# Supplementary Note: Sequence variants of an 87-residue minibinder against an AA1-like domain-containing protein from Pleosporales

The target was the AA1-like domain-containing protein from Pleosporales, shown here as a sequence that may be one domain of it.

Target sequence: MRFSTALVSLAATLPLVSAVDFNSFNDPQCNGFQEHYHLNPNSKGNLADTRRSFLVNGAQAGCHLKFYTGLNQAPNDGSTLSFTTETDNECYWTSDNRQFRSFGFYCP

Starting binder sequence, the first running best: QLEAALRILAQFARERAPLLEQVEARDARGVADASPEEEREIARRARTVHRYHRLLESDPLRRELYRRWRKEQKAKGDKGSFILIEQ

Co-folded model of the target and the binder:
Amino acid sequence: MRFSTALVSLAATLPLVSAVDFNSFNDPQCNGFQEHYHLNPNSKGNLADTRRSFLVNGAQAGCHLKFYTGLNQAPNDGSTLSFTTETDNECYWTSDNRQFRSFGFYCP
Amino acid sequence: QLEAALRILAQFARERAPLLEQVEARDARGVADASPEEEREIARRARTVHRYHRLLESDPLRRELYRRWRKEQKAKGDKGSFILIEQ
Repeated sequence: MRFSTALVSLAATLPLVSAVDFNSFNDPQCNGFQEHYHLNPNSKGNLADTRRSFLVNGAQAGCHLKFYTGLNQAPNDGSTLSFTTETDNECYWTSDNRQFRSFGFYCP
Repeated sequence: QLEAALRILAQFARERAPLLEQVEARDARGVADASPEEEREIARRARTVHRYHRLLESDPLRRELYRRWRKEQKAKGDKGSFILIEQ
């Protein structure tokens, strides 16, 4: 009879931090001209033009996607649109049809 | 707990429908043509809908009921009307 404390090496496969996909749209409610974005974690960038709505696909808790009214993550009037990426094909827009110009995808 | 969660979801849905209708009517005319009174009413309704949405996010049961409700609405052609107000 014998027991041994065998050290079980787990592969270093930490929880996968997935990219987020979204389409930006000229018009509210995910209508009009659209453009697709695929972001790796902790990515930032500018939209090609001002956009009013975003169709977001992201199944990862713990990250958040943020949209800014100015270039380079500047909230010109202090406005931002921020949410987690734990969504499934959900359209985001504002009741005042706010225009956004840049984004950031932030993961811990 | 279930009854309270269903009540909050019902209130959310009840407030969301007229907000969407009002916003769509304004957008069909062009945003620049909205009266100050219309914009104030839209803003007031949006704050109310946002408040119920935050209540729905506050608890796992509420979030699950909301997700099921959203799936049904999307299947019926609702394109998404999750309206976020500036933080």

Every structure and every binding outcome below was computed; none was measured.

## Helix 1 of the binder, facing target Asn97

The first variant carried R26L. Arg26, on the binder's helix 1, used its side chain to hydrogen-bond to the backbone of target Ser95. Judged against the running best, the R26L variant's predicted hold on the target was far looser, and the starting design was kept. The model found no reliable placement for Leu26. Leucine's side chain cannot form hydrogen bonds, so the loss of that link to Ser95 is a likely reason.

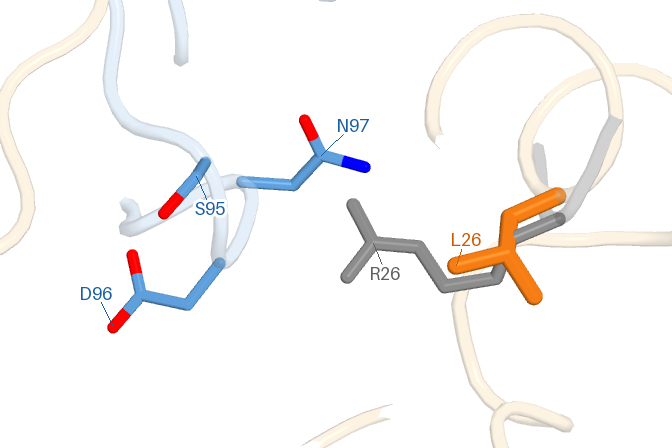
Close-up of R26L laid onto the earlier design's pose, with target Ser95, Asp96 and Asn97; the old side chain is gray, the new one orange and the target's residues blue. Throughout, dashed lines are the polar contacts of just the one model drawn; a bond that most other predictions lack is treated as absent in the text.

The next variant combined E24K, V31Y and F82L. In the binder, Glu24 (helix 1) only grazed target Gln29, Val31 (the loop after helix 1) only grazed target Asn97, and Phe82 (the C-terminal loop) lay against target Tyr92. With these three edits, the complex was predicted to form about as readily as before, and they were not carried forward. Lys24 made no lasting contact. Tyr31 rested on target Pro28 and Asn97, while Leu82 left Tyr92 for Trp93, Thr94 and Ser95, and binder Ile83 lost its contact with Thr94. Gains and losses may have roughly cancelled.

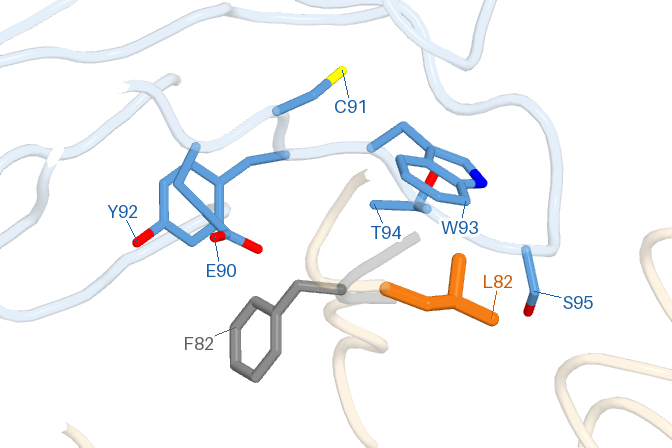
Close-up of F82L, with target Glu90, Cys91, Tyr92, Trp93, Thr94 and Ser95.

D27T was then tried alone. Binder Asp27, on helix 1, hydrogen-bonded to target Asn97. With D27T introduced, the prediction was tighter binding, and the edit was kept. The binder shifted on the target, and Thr27 now sat against the target's own Asp27. Binder Arg26 gained packing on Asn97, and Ser81 gained hydrogen bonds to target Glu90 and, between backbones, to Cys91. Phe82 lost Tyr92, and Ile83 lost Trp93 and Thr94. Threonine is uncharged, so removing a negative charge close to an acidic target residue probably helped.

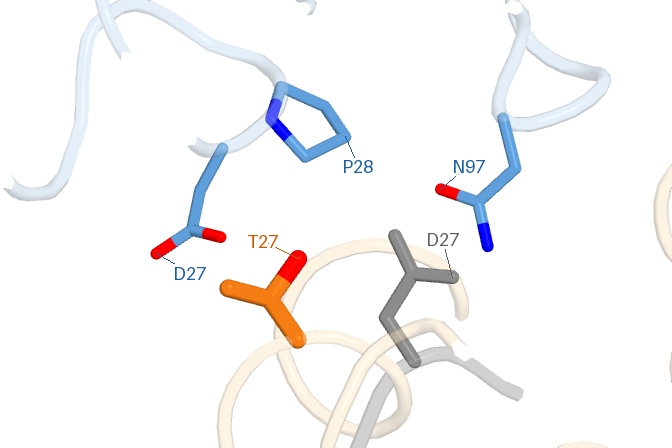
Close-up of D27T, with target Asp27, Pro28 and Asn97.

## Helix 3 and the C-terminal loop, around target Glu90 and Thr94

A variant of the D27T design joined E39P, R70I and I85V. Binder Glu39 (helix 2) lightly touched target Asn97, Arg70 (helix 3) formed a salt bridge with target Glu90, and Ile85 (C-terminal loop) packed against target Ser79, Thr94 and Arg98. Binding under these edits was predicted to be severely impaired, and none was kept. No dependable arrangement emerged for the new side chains. Isoleucine carries no charge to pair with Glu90, which may have contributed, but the three edits cannot be separated.

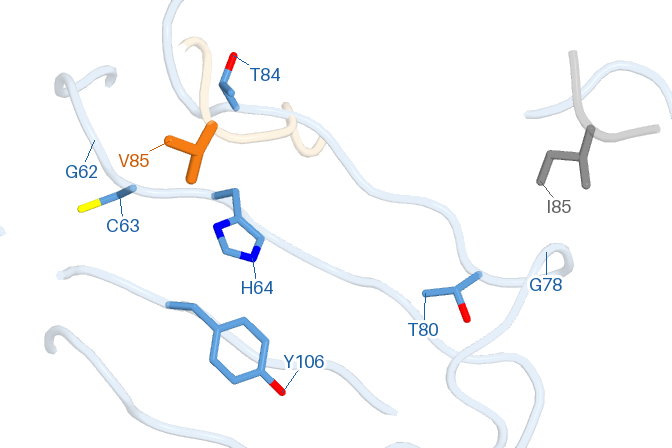
Close-up of I85V laid onto the earlier design's pose, with target His64, Gly78, Thr80 and Tyr106 among the residues drawn.

Another variant brought together E24L, R70N and I85D. The residues replaced were binder Glu24, still only brushing target Gln29, and the same Arg70 and Ile85, with the contacts just described. For this variant, the predicted strength of binding shrank greatly, and the running best stood. Again the modelled complex was too uncertain to read contacts from. Asparagine is polar but uncharged, so the missing partner for Glu90 is again a plausible factor, though not an isolated one.

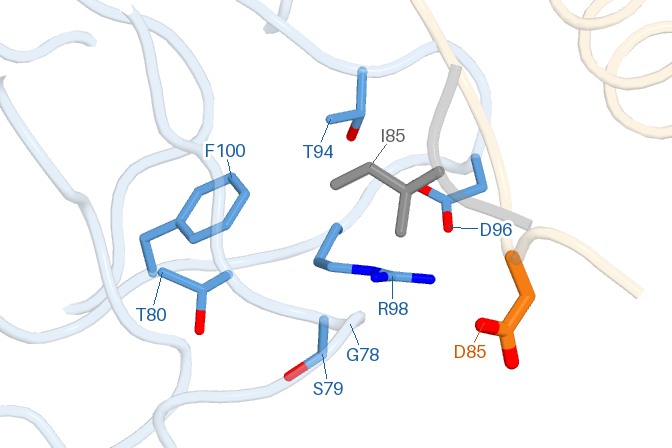
Close-up of I85D laid onto the earlier design's pose, with target Gly78, Ser79, Thr80, Thr94, Asp96, Arg98 and Phe100.

## The binder's loop at residues 80 to 85, beside target Trp93

G80N was examined by itself. Binder Gly80 came only lightly near target Glu90, Cys91 and Trp93. Judged against the running best, the G80N variant's predicted hold was much looser, and glycine was retained. Asn80 had no trustworthy position. Asparagine is bulkier than glycine and may not have fitted this version of the loop, though no modelled contact confirms it.

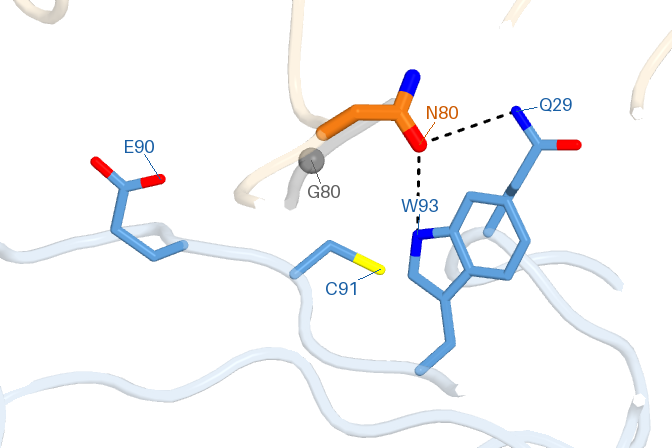
Close-up of G80N, with target Gln29, Glu90, Cys91 and Trp93.

G80N returned in a variant with E24R and I85P. The old residues were binder Glu24, grazing target Gln29; Gly80, near Glu90, Cys91 and Trp93; and Ile85, packed on Ser79, Thr94 and Arg98. With all three edits, the complex was predicted to form more readily, and they were carried forward together. The backbones of binder Arg24 and Leu20 each hydrogen-bonded to target Gln29. Asn80 packed on Gln29 and hydrogen-bonded to Trp93, while Pro85 kept only light touches on Thr94 and Arg98. Asparagine's polar side chain may have suited this setting, but since G80N alone had fared badly, any benefit depended on its company.

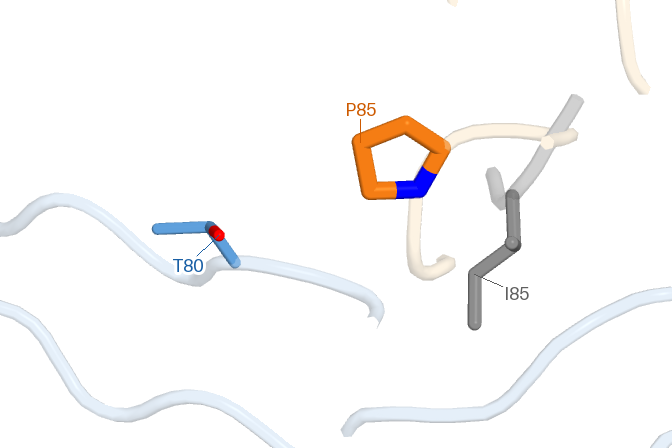
Close-up of I85P, with the old binder laid onto the new pose and target Thr80 drawn.

On this new running best, Q11R, T48V and F82L were combined. Binder Gln11 (helix 1) and Thr48 (helix 2) had no lasting contact with the target, and Phe82 merely brushed target Cys91 and Trp93. With these edits introduced, the prediction was far looser binding, and all three were dropped. The model could not settle the complex. The earlier contacts were too slight to explain so large a fall.

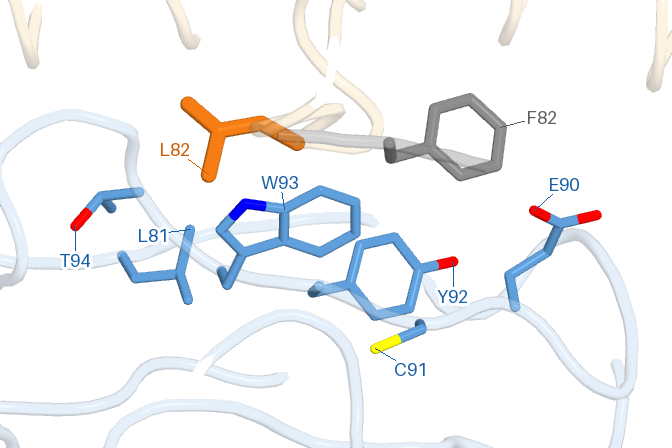
Close-up of F82L, with target Leu81, Glu90, Cys91, Tyr92, Trp93 and Thr94.

## Binder positions behind the contact surface, and Phe82

L6E and R7A changed two neighbors on the binder's helix 1. Neither Leu6 nor Arg7 held a steady contact with the target. Binding under the pair was predicted to be improved, and both edits were kept. Glu6 and Ala7 also stayed clear of the target. Elsewhere, binder Asn80 gained packing on target Trp93, Arg26 lost a hydrogen bond to Asn97, and Ser81 lost one to Glu90. Any effect was presumably indirect, and these mixed changes do not account for it.

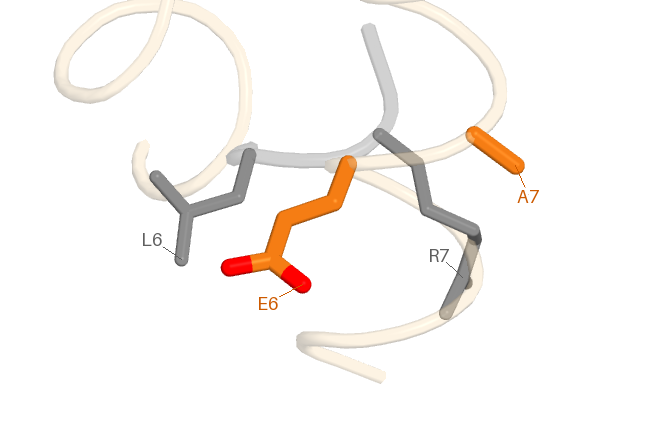
Close-up of L6E and R7A, with no target residue close enough to be drawn.

D33N and F82L were next paired. Binder Asp33, in the loop after helix 1, and Phe82, in the C-terminal loop, now both lacked a lasting target contact. For this variant, the predicted strength of binding shrank greatly, and the running best was unchanged. No firm placement was found, and nothing in the earlier contacts explains the loss.

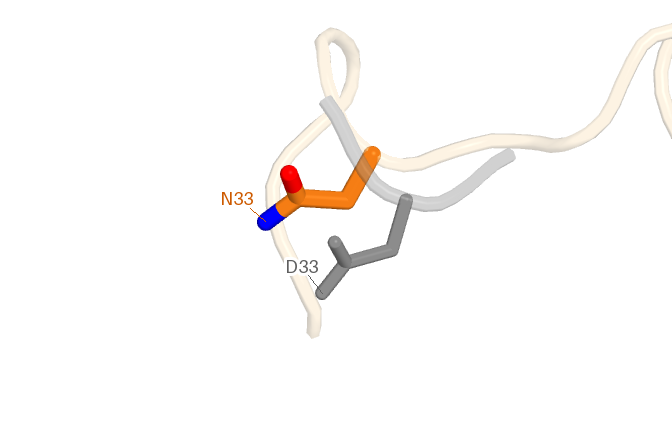
Close-up of D33N laid onto the earlier design's pose, with no target residue close enough to be drawn.

D33N appeared again with R51E and Y66F. Binder Asp33, Arg51 (helix 2) and Tyr66 (helix 3) were all without steady contact. Judged against the running best, this variant's predicted hold was looser, and its edits were set aside. The three new residues still did not engage the target, yet binder Ser81 gained a hydrogen bond to target Glu90 and Phe82 packed on Tyr92. Those gains run against the outcome, so the cause remains open.

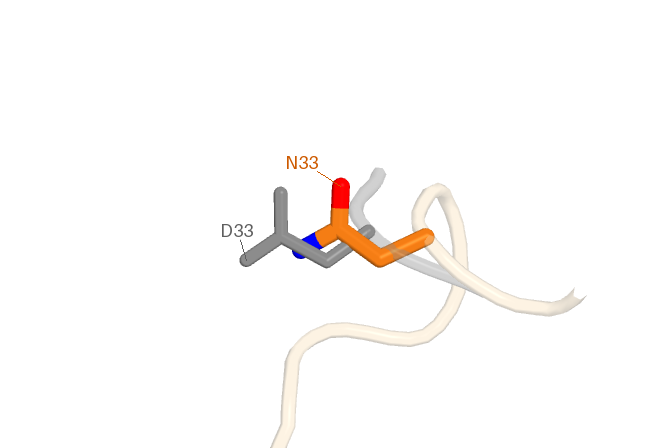
Close-up of D33N, with no target residue close enough to be drawn.

L61V was joined with F82L. Binder Leu61, on helix 3, and Phe82 both lacked steady target contacts. With both edits, the complex was predicted to form far less readily, and neither was adopted. The modelled placement was unreliable, and the pair does not show which edit mattered more.

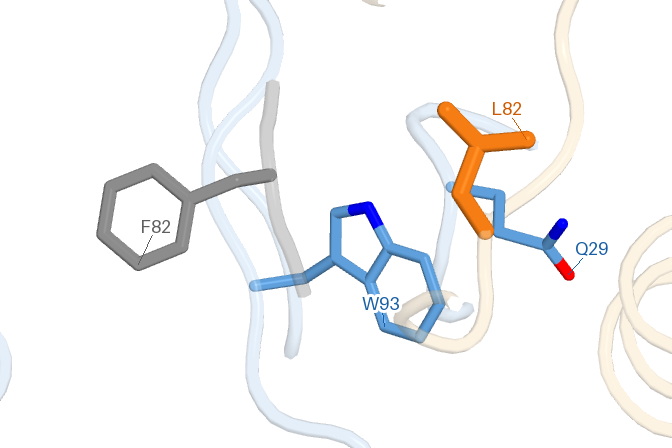
Close-up of F82L laid onto the earlier design's pose, with target Gln29 and Trp93.

L61V was also combined with D33N, again at two binder positions without lasting target contact. With this pair introduced, the prediction was much looser binding, and the running best remained. The model gave no clear pose, and the contacts offer no explanation.

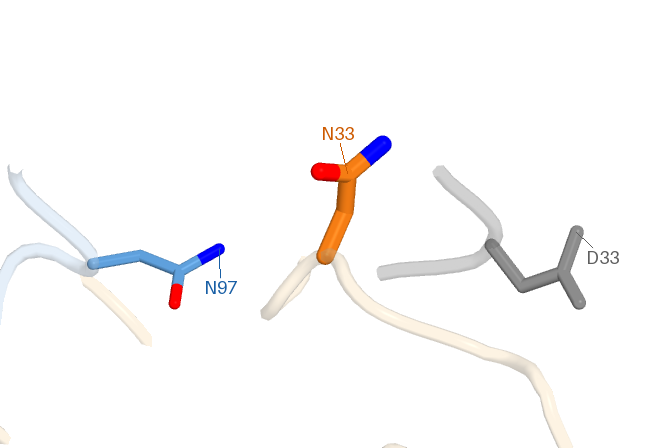
Close-up of D33N laid onto the earlier design's pose, with target Asn97.

F82L was then made alone, replacing a binder phenylalanine that held no steady target contact. Binding under F82L was predicted to be impaired, and phenylalanine was kept. Leu82 did pack on target Tyr92, and binder Ser81 gained a hydrogen bond to Glu90. The added contacts therefore do not explain the weaker prediction.

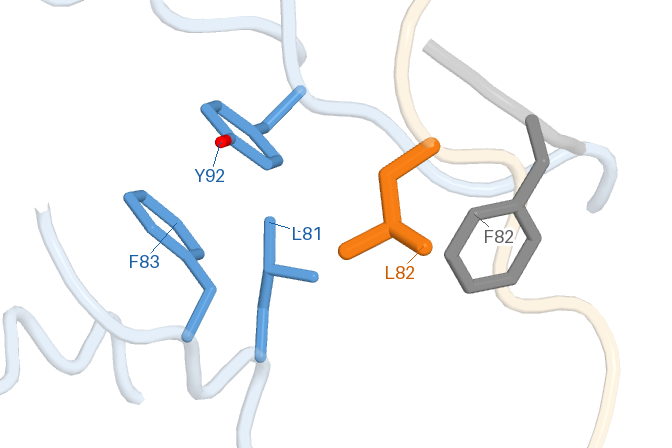
Close-up of F82L, with target Leu81, Phe83 and Tyr92.

## Helix 1 beside target Trp93, and helix 3 beside Glu90

The next variant held V23N, R24Y and V31I. Binder Val23 packed on target Pro28, Gln29 and Trp93; Arg24 hydrogen-bonded to Gln29 through its backbone; and Val31 packed on Asn97. For this variant, the predicted strength of binding shrank greatly, and all three original residues stayed. No credible pose was obtained. Asparagine is more polar than valine and probably suits packing against Trp93 less well, but the edits were not tested apart.

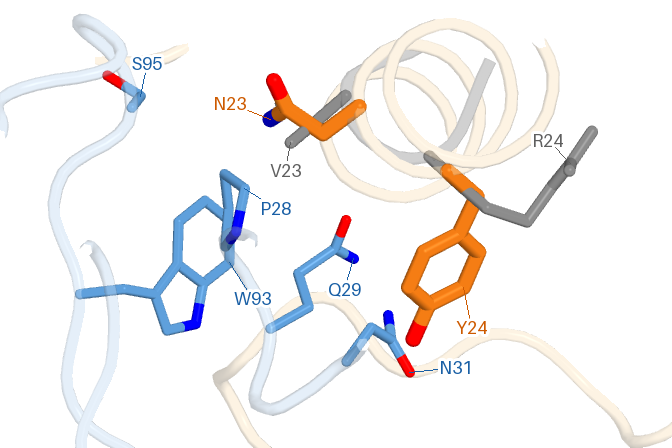
Close-up of V23N and R24Y laid onto the earlier design's pose, with target Pro28, Gln29, Asn31, Trp93 and Ser95.

L61V was next isolated, at a binder position that made no steady target contact. Judged against the running best, the L61V variant's predicted hold was far looser, and leucine was retained. Val61 did not reach the target either, but the binder shifted, and Ser81 lost its backbone hydrogen bond with target Cys91 and its packing on Tyr92. Valine is smaller than leucine, so it may have disturbed packing inside the binder.

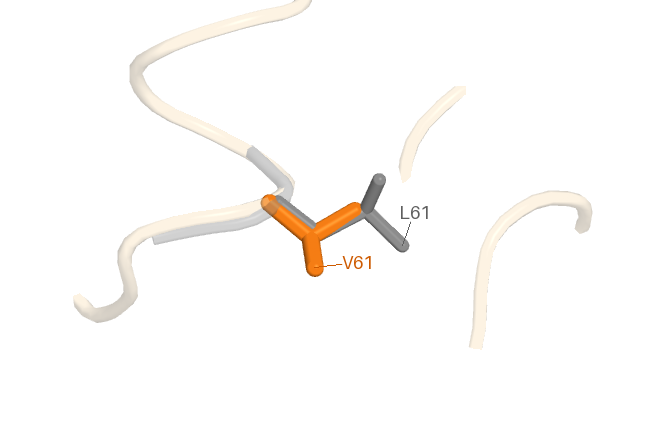
Close-up of L61V, with the old binder laid onto the new pose and no target residue close enough to be drawn.

R70P changed only the helix 3 arginine that formed a salt bridge with target Glu90. With R70P, the complex was predicted to form far less readily, and the edit was rejected. No secure placement resulted. Proline has no charge to pair with Glu90, a shortcoming it shares with isoleucine and asparagine.

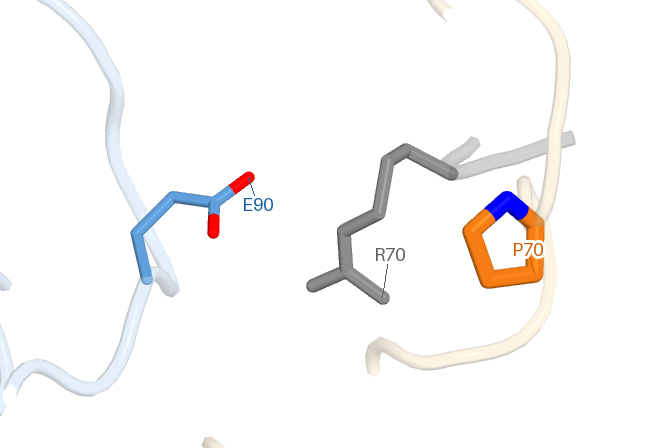
Close-up of R70P laid onto the earlier design's pose, with target Glu90.

## The final design

The overall best was the running best carrying L6E, R7A, E24R, D27T, G80N and I85P. It was predicted to bind far better than the starting design, with a confidently modelled interface.

Final binder sequence: QLEAAEAILAQFARERAPLLEQVRARTARGVADASPEEEREIARRARTVHRYHRLLESDPLRRELYRRWRKEQKAKGDKNSFILPEQ

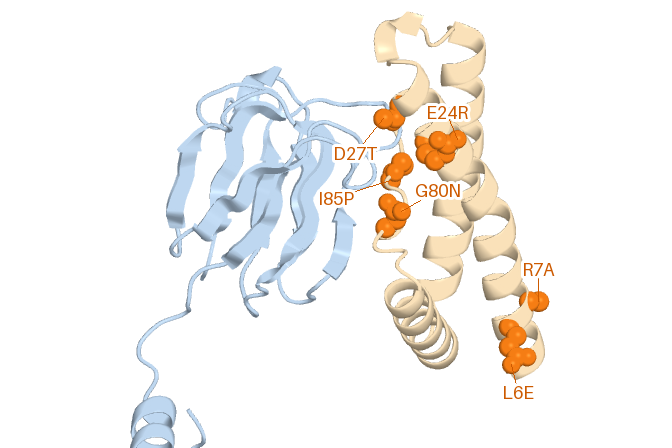
The whole final complex, with the target pale blue, the binder pale orange and the side chains that differ from the start shown as orange spheres.

## What this target wants from a binder

The predictions favor a helix 1 that sets nonpolar side chains, Leu20 and Val23, against target Trp93. They favor arginine at 26, able to hydrogen-bond to the backbone of Ser95, and uncharged threonine at 27, beside the target's Asp27. At 24 the useful contact came through the backbone, so the best side chain there is less certain.

On helix 3, position 70 appears to need a positive charge for target Glu90: isoleucine, asparagine and proline all accompanied large predicted losses, and proline did so alone. Lys74 also pairs with Glu90, but was never varied.

In the C-terminal loop, Ser81 meets Cys91 backbone to backbone, Ile83 packs on Trp93 and Leu84 on Leu81. Asn80 was favored only together with Arg24 and Pro85, so it should not be copied alone. Valine and aspartate at 85 were tried only beside changes at Arg70, which leaves them unjudged.

Residues without target contacts also deserve care. The predictions favor keeping Leu61 and, in the later designs, Phe82. D33N always came with other edits and never with a gain, so keeping Asp33 is the cautious choice. Above all, they advise against removing the charge at 70 or the hydrogen-bonding side chain at 26.